# Editing a nanobody against a DUF3630 family protein

Target, a DUF3630 family protein from Gammaproteobacteria: MSYDANFDQTRLDQLAEQYLADNQVEGEVFFLSDSDDNRLDHARWQFEETEHDSLKGSGFKMHLMELLDTLLVYRAEHGKPNASQGVVKVCGRDLAIEWLPRGKFEELRNA

Starting nanobody, numbered sequentially: EVQLVESGGGLVQPGRSLTLSCAASGFKGNLDDGGWYRQAPGKQRELVAAIDDDGTDYIDSVRGRFTISRDNAKNSIYLQMNSLRPEDTALYYCARYQYNPRGNDERMYWGQGTQVTVSS

Predicted structure:
């Protein structure tokens, strides 16, 4: 009902606790909704190849993709700015999210 | 355009079985990975089962009761749900993934969902 300012970080912390406990990885996941329904459409995984494979094999990737879809819908439903794209920064066992202005993902994708 | 259509939901009594199907159309290229998600009223959506070329994975509450499978000839994934419980009541969605051959980019496609209700 009302906006929960901790909605994103609480869920990211839970995901990290469940799926990053045995991994020492660093990288970024850029994500985008480019449709009117606010659903996750695209993600770019900027990690070493073996780390990306490990994140896939551990289940982290599938769960993060679902979570990002949920975060996109939640943020848009509450009318928050920058609700269509962002980055999740992975540093060891910590996850942080930064929401980005529209158009930023396309700059990075085309670079 | 890729379209995903779920089917096979319904109302069943506890202990019974259902099979969900997810058929993809408009597909160009490989949809190798996929999964089933569910969302009960007032709850966040959760992954239920996932399949890729390396195998399958399940959340603990369905392990041993649910089985995900893939039929590449029909461009479909399935969820066999046995020993259904009232807590399995939810709208079940499939998702499929398409890999970008130039990088680590992925696109996701979501179905509209099929309702499963487990009630006496």
């Amino acid at each position: 009902m009302s906006y929960d300012a901790n909605f994103d970080q609480t869920r990211l912390d839970q995901l990290a606790e469940q799926y990053l406990a045995d991994n020492q990885v660093e990288g970024e996941v850029f994500f985008l909704s480019d449709s009117d329904d606010n659903r996750l459409d695209h993600a770019r995984w900027q990690f070493e190849e073996t780390e990306h494979d490990s994140l896939k094999g551990s289940g982290f990737k599938m769960h993060l993709m679902e979570l990002l879809d949920t975060l996109l819908v939640y943020r848009a439903e509450h009318g928050k700015p920058n609700a269509s794209q962002g980055v999740v920064k992975v540093c060891g066992r910590d996850l942080a999210i930064e929401w980005l202005p529209r158009g930023k993902f396309e700059e990075l994708r085309n670079a | 355009e890729v379209q995903l259509v779920e089917s096979g939901g319904g109302l069943v009594q506890p202990g019974r079985s259902l099979t969900l199907s997810c058929a993809a159309s408009g597909f160009k290229g490989n949809l190798d990975d996929g999964g089933w998600y569910r969302q009960a009223p007032g709850k966040q959506r959760e992954l239920v089962a996932a399949i890729d070329d390396d195998g399958t994975d399940y959340i603990d509450s369905v392990r041993g009761r649910f089985t995900i499978s893939r039929d590449n000839a029909k461009n479909s994934i399935y969820l066999q749900m046995n020993s259904l419980r009232p807590e399995d009541t939810a709208l079940y969605y499939c998702a499929r993934y398409q890999y970008n051959p130039r990088g680590n980019d992925e696109r996701m496609y979501w179905g509209q969902g099929t309702q499963v209700t487990v009630s006496s």

All structures and effects on binding here were predicted, not measured.

## Step 1: aspartate 33 to lysine, glycine 34 to alanine

In the binder's CDR1, Asp33 formed a salt bridge with target Lys56, and Gly34 grazed target Met62. The predicted effect was negative, and both edits were dropped. The variant could not be placed reliably, so repulsion between the two lysines is only a possible cause.

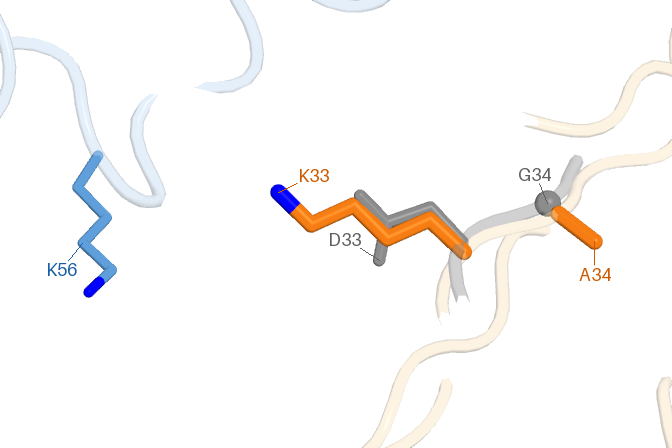
Aspartate 33 to lysine and glycine 34 to alanine near target Lys56, with old side chains gray, new ones orange and the target blue. In every panel, a dashed line is a polar contact in that particular model; some don't hold up in repeat predictions, and the text doesn't count them.

## Step 2: glutamate 106 to tyrosine

Glu106 in CDR3 paired its backbone with target Ala43, lay against Met65 and formed a salt bridge with Lys61. The edit had a positive predicted effect and was kept. Tyrosine gave up the salt bridge but retained the other contacts and reached target Trp45, while binder Asn104 gained a hydrogen bond to target His52. Broader packing probably outweighed the lost charge pair.

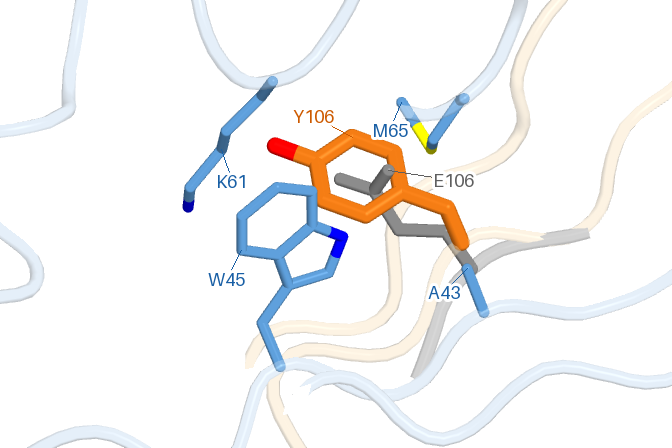
Glutamate 106 to tyrosine among target Ala43, Trp45, Lys61 and Met65.

## Step 3: isoleucine 51 to methionine, aspartate 105 to phenylalanine

Ile51 in CDR2 had no stable target contact, and Asp105 in CDR3 formed a salt bridge with target Arg44. Against the best design so far, the predicted effect was negative, so neither edit stayed. The phenylalanine touched target Arg44, Leu108 and Ala111, but the salt bridge vanished and binder Asn104 left target His52. Those losses may have mattered, though the methionine could also have contributed.

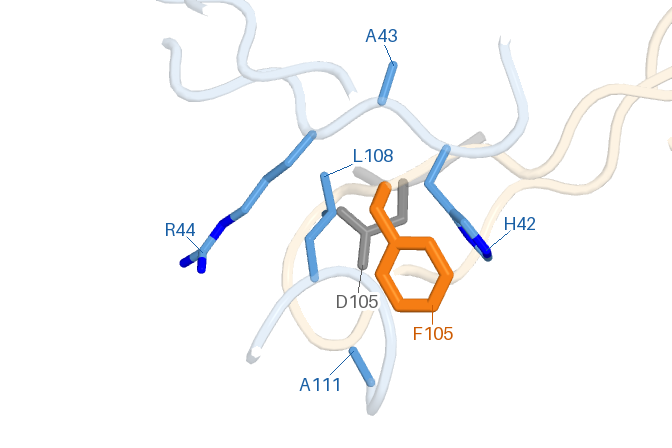
Aspartate 105 to phenylalanine near target Arg44, Leu108 and Ala111.

## Step 4: asparagine 104 to valine, tyrosine 106 to histidine

Binder Asn104 hydrogen-bonded to target His52 and the Trp45 backbone, while Tyr106 rested on target Trp45, Lys61 and Met65. The pair was discarded after a strongly negative predicted effect. No dependable complex emerged, perhaps because two residues that paired with the target's strand had changed at once.

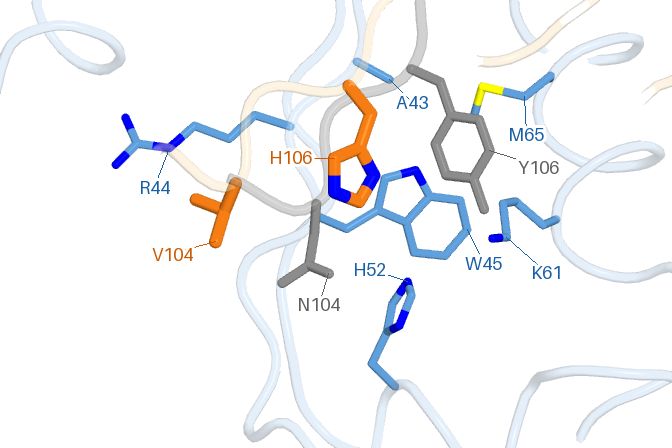
Asparagine 104 to valine and tyrosine 106 to histidine near target Trp45, His52 and Lys61.

## Step 5: asparagine 104 to leucine

This time binder Asn104, the partner of target Trp45 and His52, changed alone. The predicted effect was negative, and asparagine stayed. Leucine kept the backbone bond but lost His52, and binder Arg45, Met108 and Trp110 each lost a contact too. A small polar amide seemed to suit the histidine better than a hydrocarbon did.

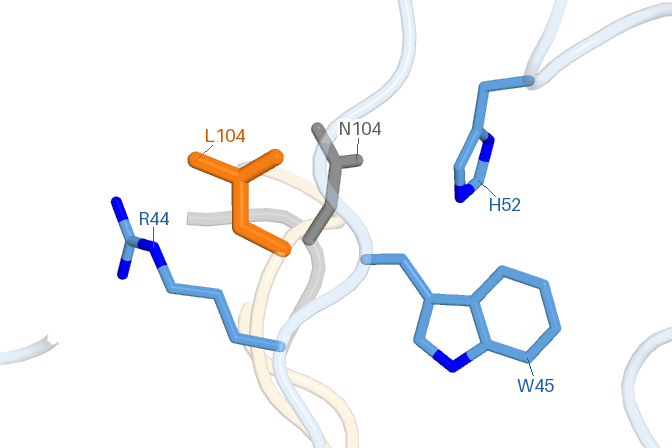
Asparagine 104 to leucine beside target Trp45 and His52.

## Step 6: aspartate 57 to tyrosine, methionine 108 to isoleucine

Asp57 in CDR2 had no lasting contact. Met108 in CDR3 touched target Leu40, His42, Ala43 and Met65 and paired its backbone with Asp41. The predicted effect was positive, and both edits were carried forward.

Tyr57 lay across target Ser58 and Gly59, Ile108 kept everything except Ala43, and binder Asp54 reached target Lys56. The ring may have added useful surface, and the beta-branched isoleucine may have steadied the backbone pairing, but neither edit was tried alone.

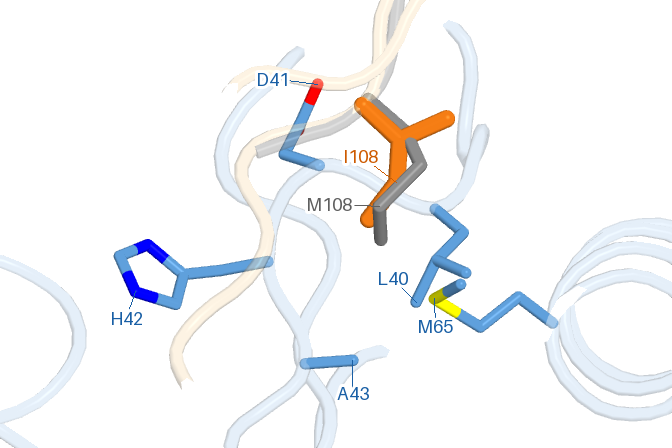
Methionine 108 to isoleucine among target Leu40, Asp41, His42 and Met65.

## Step 7: tyrosine 57 to serine, asparagine 104 to leucine

Binder Tyr57 covered target Ser58 and Gly59, and Asn104 engaged target Trp45 and His52. Together the edits had a negative predicted effect and were dropped. Serine made no consistent contact, and binder Tyr37 lost its bond to the target Met62 backbone. Leucine again lost His52 and, given step 5, may have been enough to explain the decline.

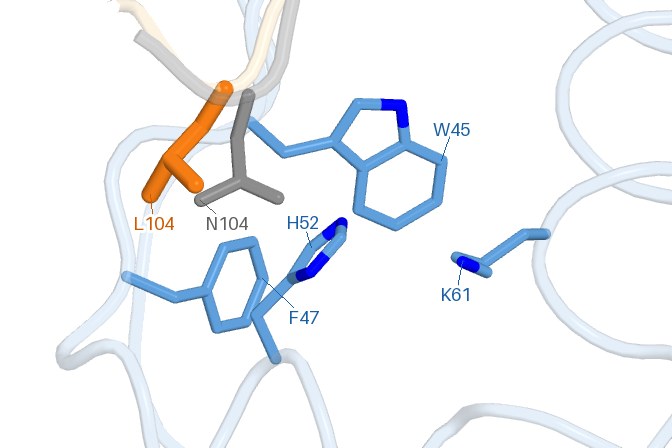
Asparagine 104 to leucine near target Trp45, Phe47 and His52.

## Step 8: arginine 107 to lysine

Arg107 in CDR3 only brushed target Asp41 and His42. The predicted effect was neutral, so arginine remained. Lysine formed a salt bridge with Asp41 and leaned on His42, but surface charge pairs often gain little over contact with water.

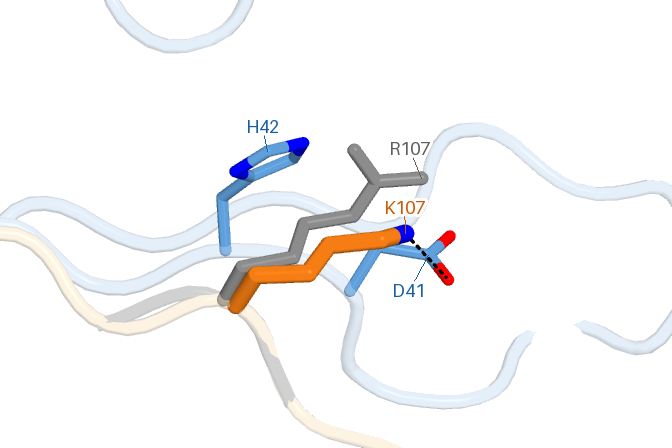
Arginine 107 to lysine beside target Asp41 and His42.

## Step 9: tyrosine 97 to arginine, aspartate 105 to asparagine

In CDR3, Tyr97 sat on target Met62 and Met65, and Asp105 paired with target Arg44. The predicted effect was strongly negative, and both edits were rejected. The new residues touched the same partners, but the salt bridge disappeared and binder Tyr37, Arg45 and Tyr57 lost contacts. Placing a charge against methionines, removing one beside arginine, or both could have been responsible.

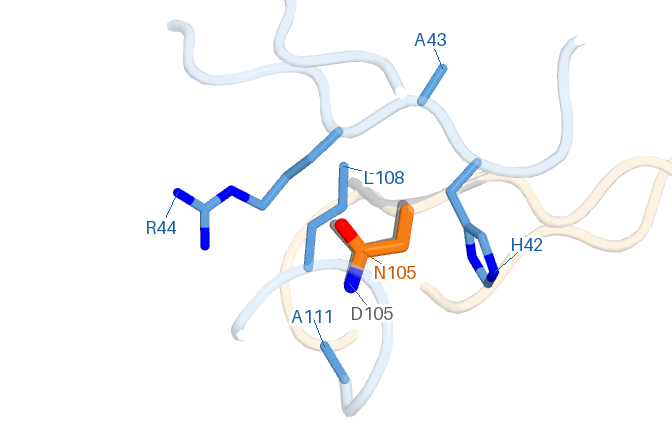
Aspartate 105 to asparagine near target His42 and Arg44.

## Step 10: asparagine 104 to serine, isoleucine 108 to leucine

Binder Asn104 bonded to target Trp45 and His52, while Ile108 nestled against target Leu40, His42 and Met65. A strongly negative predicted effect ruled the pair out. Leucine preserved the contacts at 108, whereas serine lost both His52 and the backbone bond to Trp45. That pointed toward position 104 without isolating it.

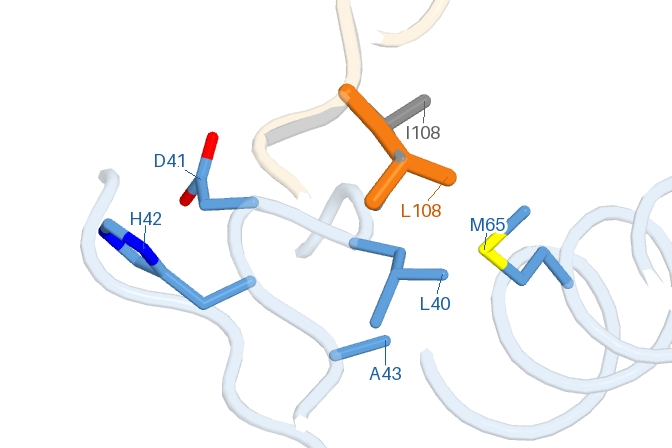
Isoleucine 108 to leucine among target Leu40, His42 and Met65.

## Step 11: aspartate 105 to glutamate, arginine 107 to aspartate

Binder Asp105 paired with target Arg44, and Arg107 skimmed target Asp41 and His42. The predicted effect was neutral, leaving the best design so far unchanged. Glutamate bridged to both target Arg44 and Arg109 and touched target Phe105, while Asp107 hydrogen-bonded to His42. An acid near target Asp41 might have offset a gain.

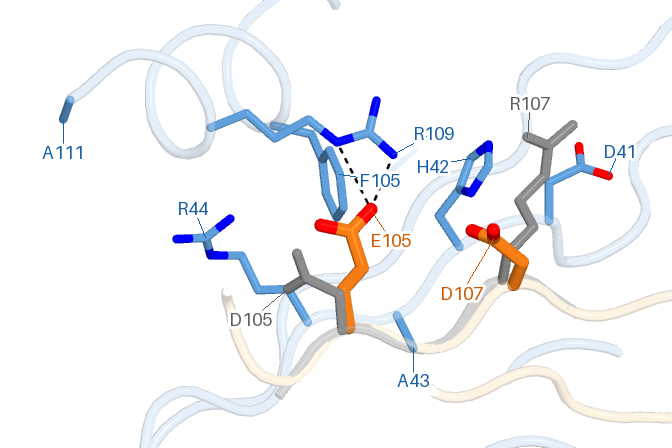
Aspartate 105 to glutamate and arginine 107 to aspartate near target His42, Arg44 and Arg109.

## Step 12: tyrosine 57 to threonine, tyrosine 106 to valine

Binder Tyr57 rested on target Ser58 and Gly59, and Tyr106 on target Trp45, Lys61 and Met65. Predicted binding hardly changed, and both tyrosines stayed. Threonine made no stable contact, valine engaged only target Ala43, and binder Asn104 lost target His52. Binder Asp54 gained a salt bridge with target Lys56, but the contacts did not clearly explain why so much loss was tolerated.

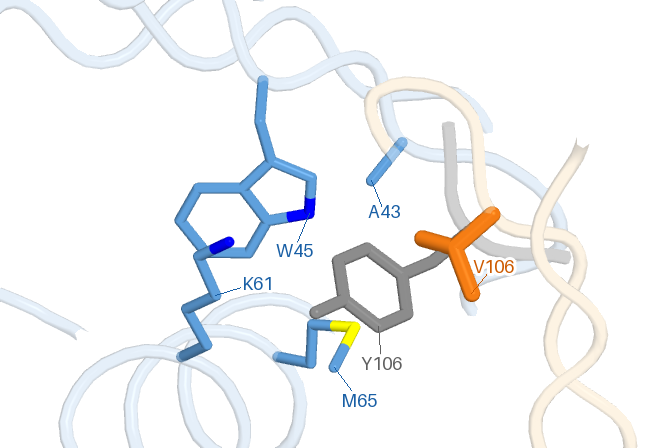
Tyrosine 106 to valine near target Ala43, Trp45, Lys61 and Met65.

## Step 13: tyrosine 106 to tryptophan

Binder Tyr106 spanned target Trp45, Lys61 and Met65. Enlarging it had a negative predicted effect, and the edit was dropped. Tryptophan kept the backbone bond but missed Met65, and binder Asn104 no longer lay against target His52. The larger ring may have fitted awkwardly.

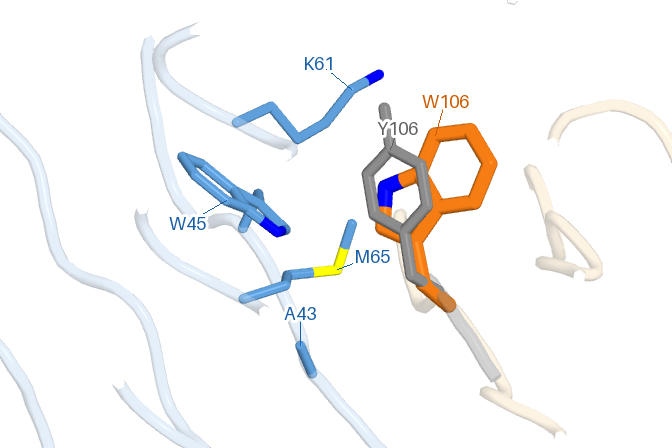
Tyrosine 106 to tryptophan near target Trp45, Lys61 and Met65.

## Step 14: tyrosine 106 to isoleucine

The same binder tyrosine, set against target Trp45, Lys61 and Met65, became aliphatic. The predicted effect was negative, so tyrosine remained. Isoleucine kept those partners, but binder Asn104 lost target His52 and binder Asp54 lost target Lys56. The valine variant had also lost His52 without penalty, so that loss alone was an incomplete explanation.

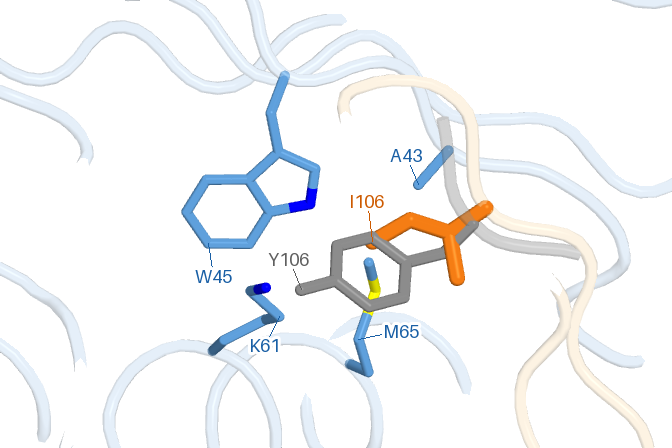
Tyrosine 106 to isoleucine near target Trp45, Lys61 and Met65.

## Step 15: tyrosine 57 to phenylalanine

Binder Tyr57 lay over target Ser58 and Gly59. Removing its hydroxyl had a neutral predicted effect and was not adopted. Phenylalanine covered the same residues, suggesting that the hydroxyl contributed little in this design.

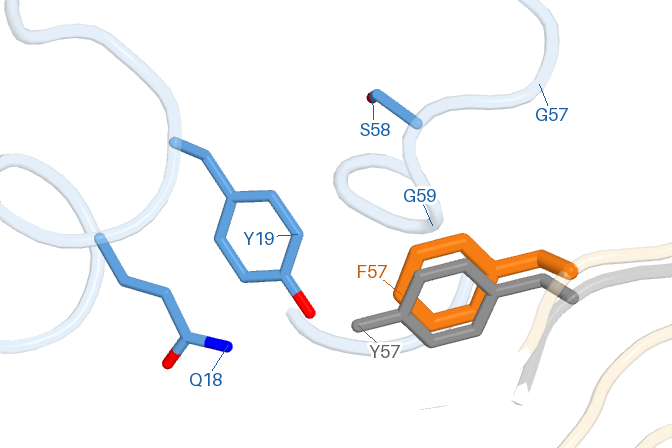
Tyrosine 57 to phenylalanine near target Tyr19, Ser58 and Gly59.

## Step 16: aspartate 33 to isoleucine

By now, binder Asp33 rested against target Met62. The predicted effect was neutral, and aspartate stayed. Isoleucine also touched Met62, while binder Asp54 formed a salt bridge with target Lys56, so the charge at 33 appeared dispensable.

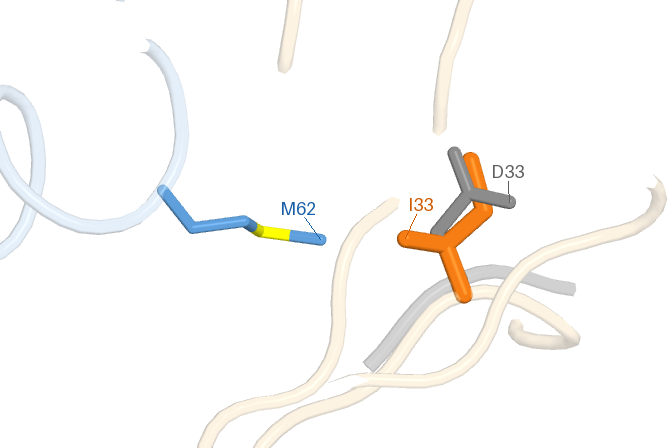
Aspartate 33 to isoleucine beside target Met62.

## Step 17: aspartate 54 to tyrosine, aspartate 105 to glutamate

Asp54 in CDR2 touched target Lys56, and binder Asp105 paired with target Arg44. The predicted effect was positive, and both edits were kept. Tyr54 lay along Lys56 and hydrogen-bonded to it. Glu105 still touched Arg44, but moved its salt bridge to target Arg109, bonded to His42 and met target Phe105. Both the ring and the longer acid may have helped, although glutamate had brought no net gain in step 11's pairing.

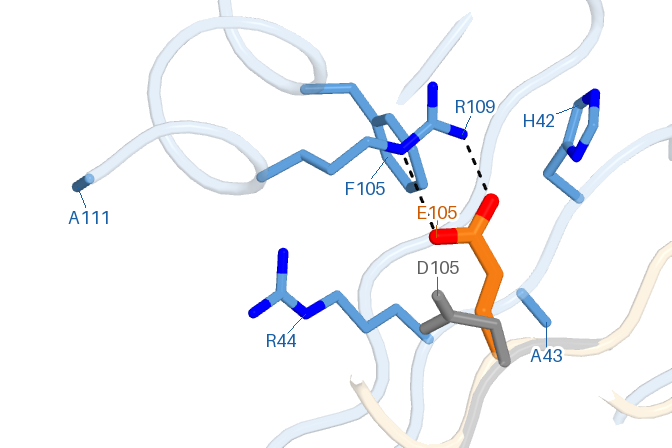
Aspartate 105 to glutamate among target His42, Arg44, Phe105 and Arg109.

## The resulting design and what the target wants

The best design overall came from step 17: EVQLVESGGGLVQPGRSLTLSCAASGFKGNLDDGGWYRQAPGKQRELVAAIDDYGTYYIDSVRGRFTISRDNAKNSIYLQMNSLRPEDTALYYCARYQYNPRGNEYRIYWGQGTQVTVSS

It carried Tyr54, Tyr57, Glu105, Tyr106 and Ile108, and their combined predicted effect relative to the start was strongly positive.

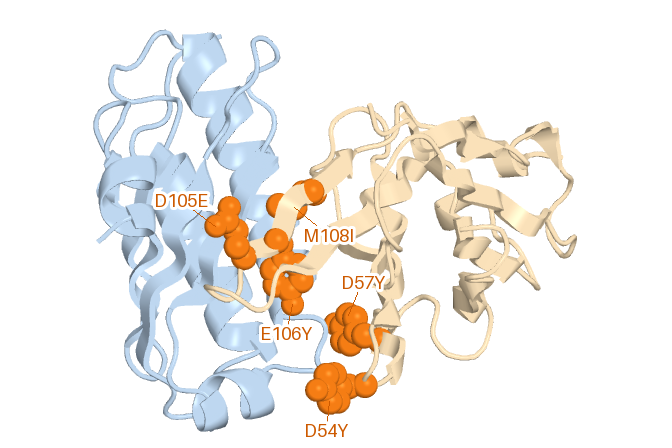
The final complex, with the target pale blue, the binder pale orange and the changed side chains as orange spheres.

The predictions favored a CDR3 whose backbone at 104, 106 and 108 paired with target Trp45, Ala43 and Asp41. The preferred side chains were asparagine at 104, an acid at 105 near the target's arginines, tyrosine at 106 and a hydrophobic residue such as isoleucine at 108. Binder Tyr97 covered target Met62 and Met65, while the unedited framework residues Tyr37, Arg45 and Trp110 engaged the area around target Glu66 and Asp69. Aromatics at binder 54 and 57 suited the target's Lys56 to Gly59 loop, though each arrived with another edit.

Binder positions 33 and 107 tolerated some change. The predictions disfavored leucine at 104 and tryptophan or isoleucine at 106, and every design that replaced Asn104 fared worse. On the weaker evidence of paired edits, they also argued against a positive charge at 33 or 97 and against losing the acid at 105.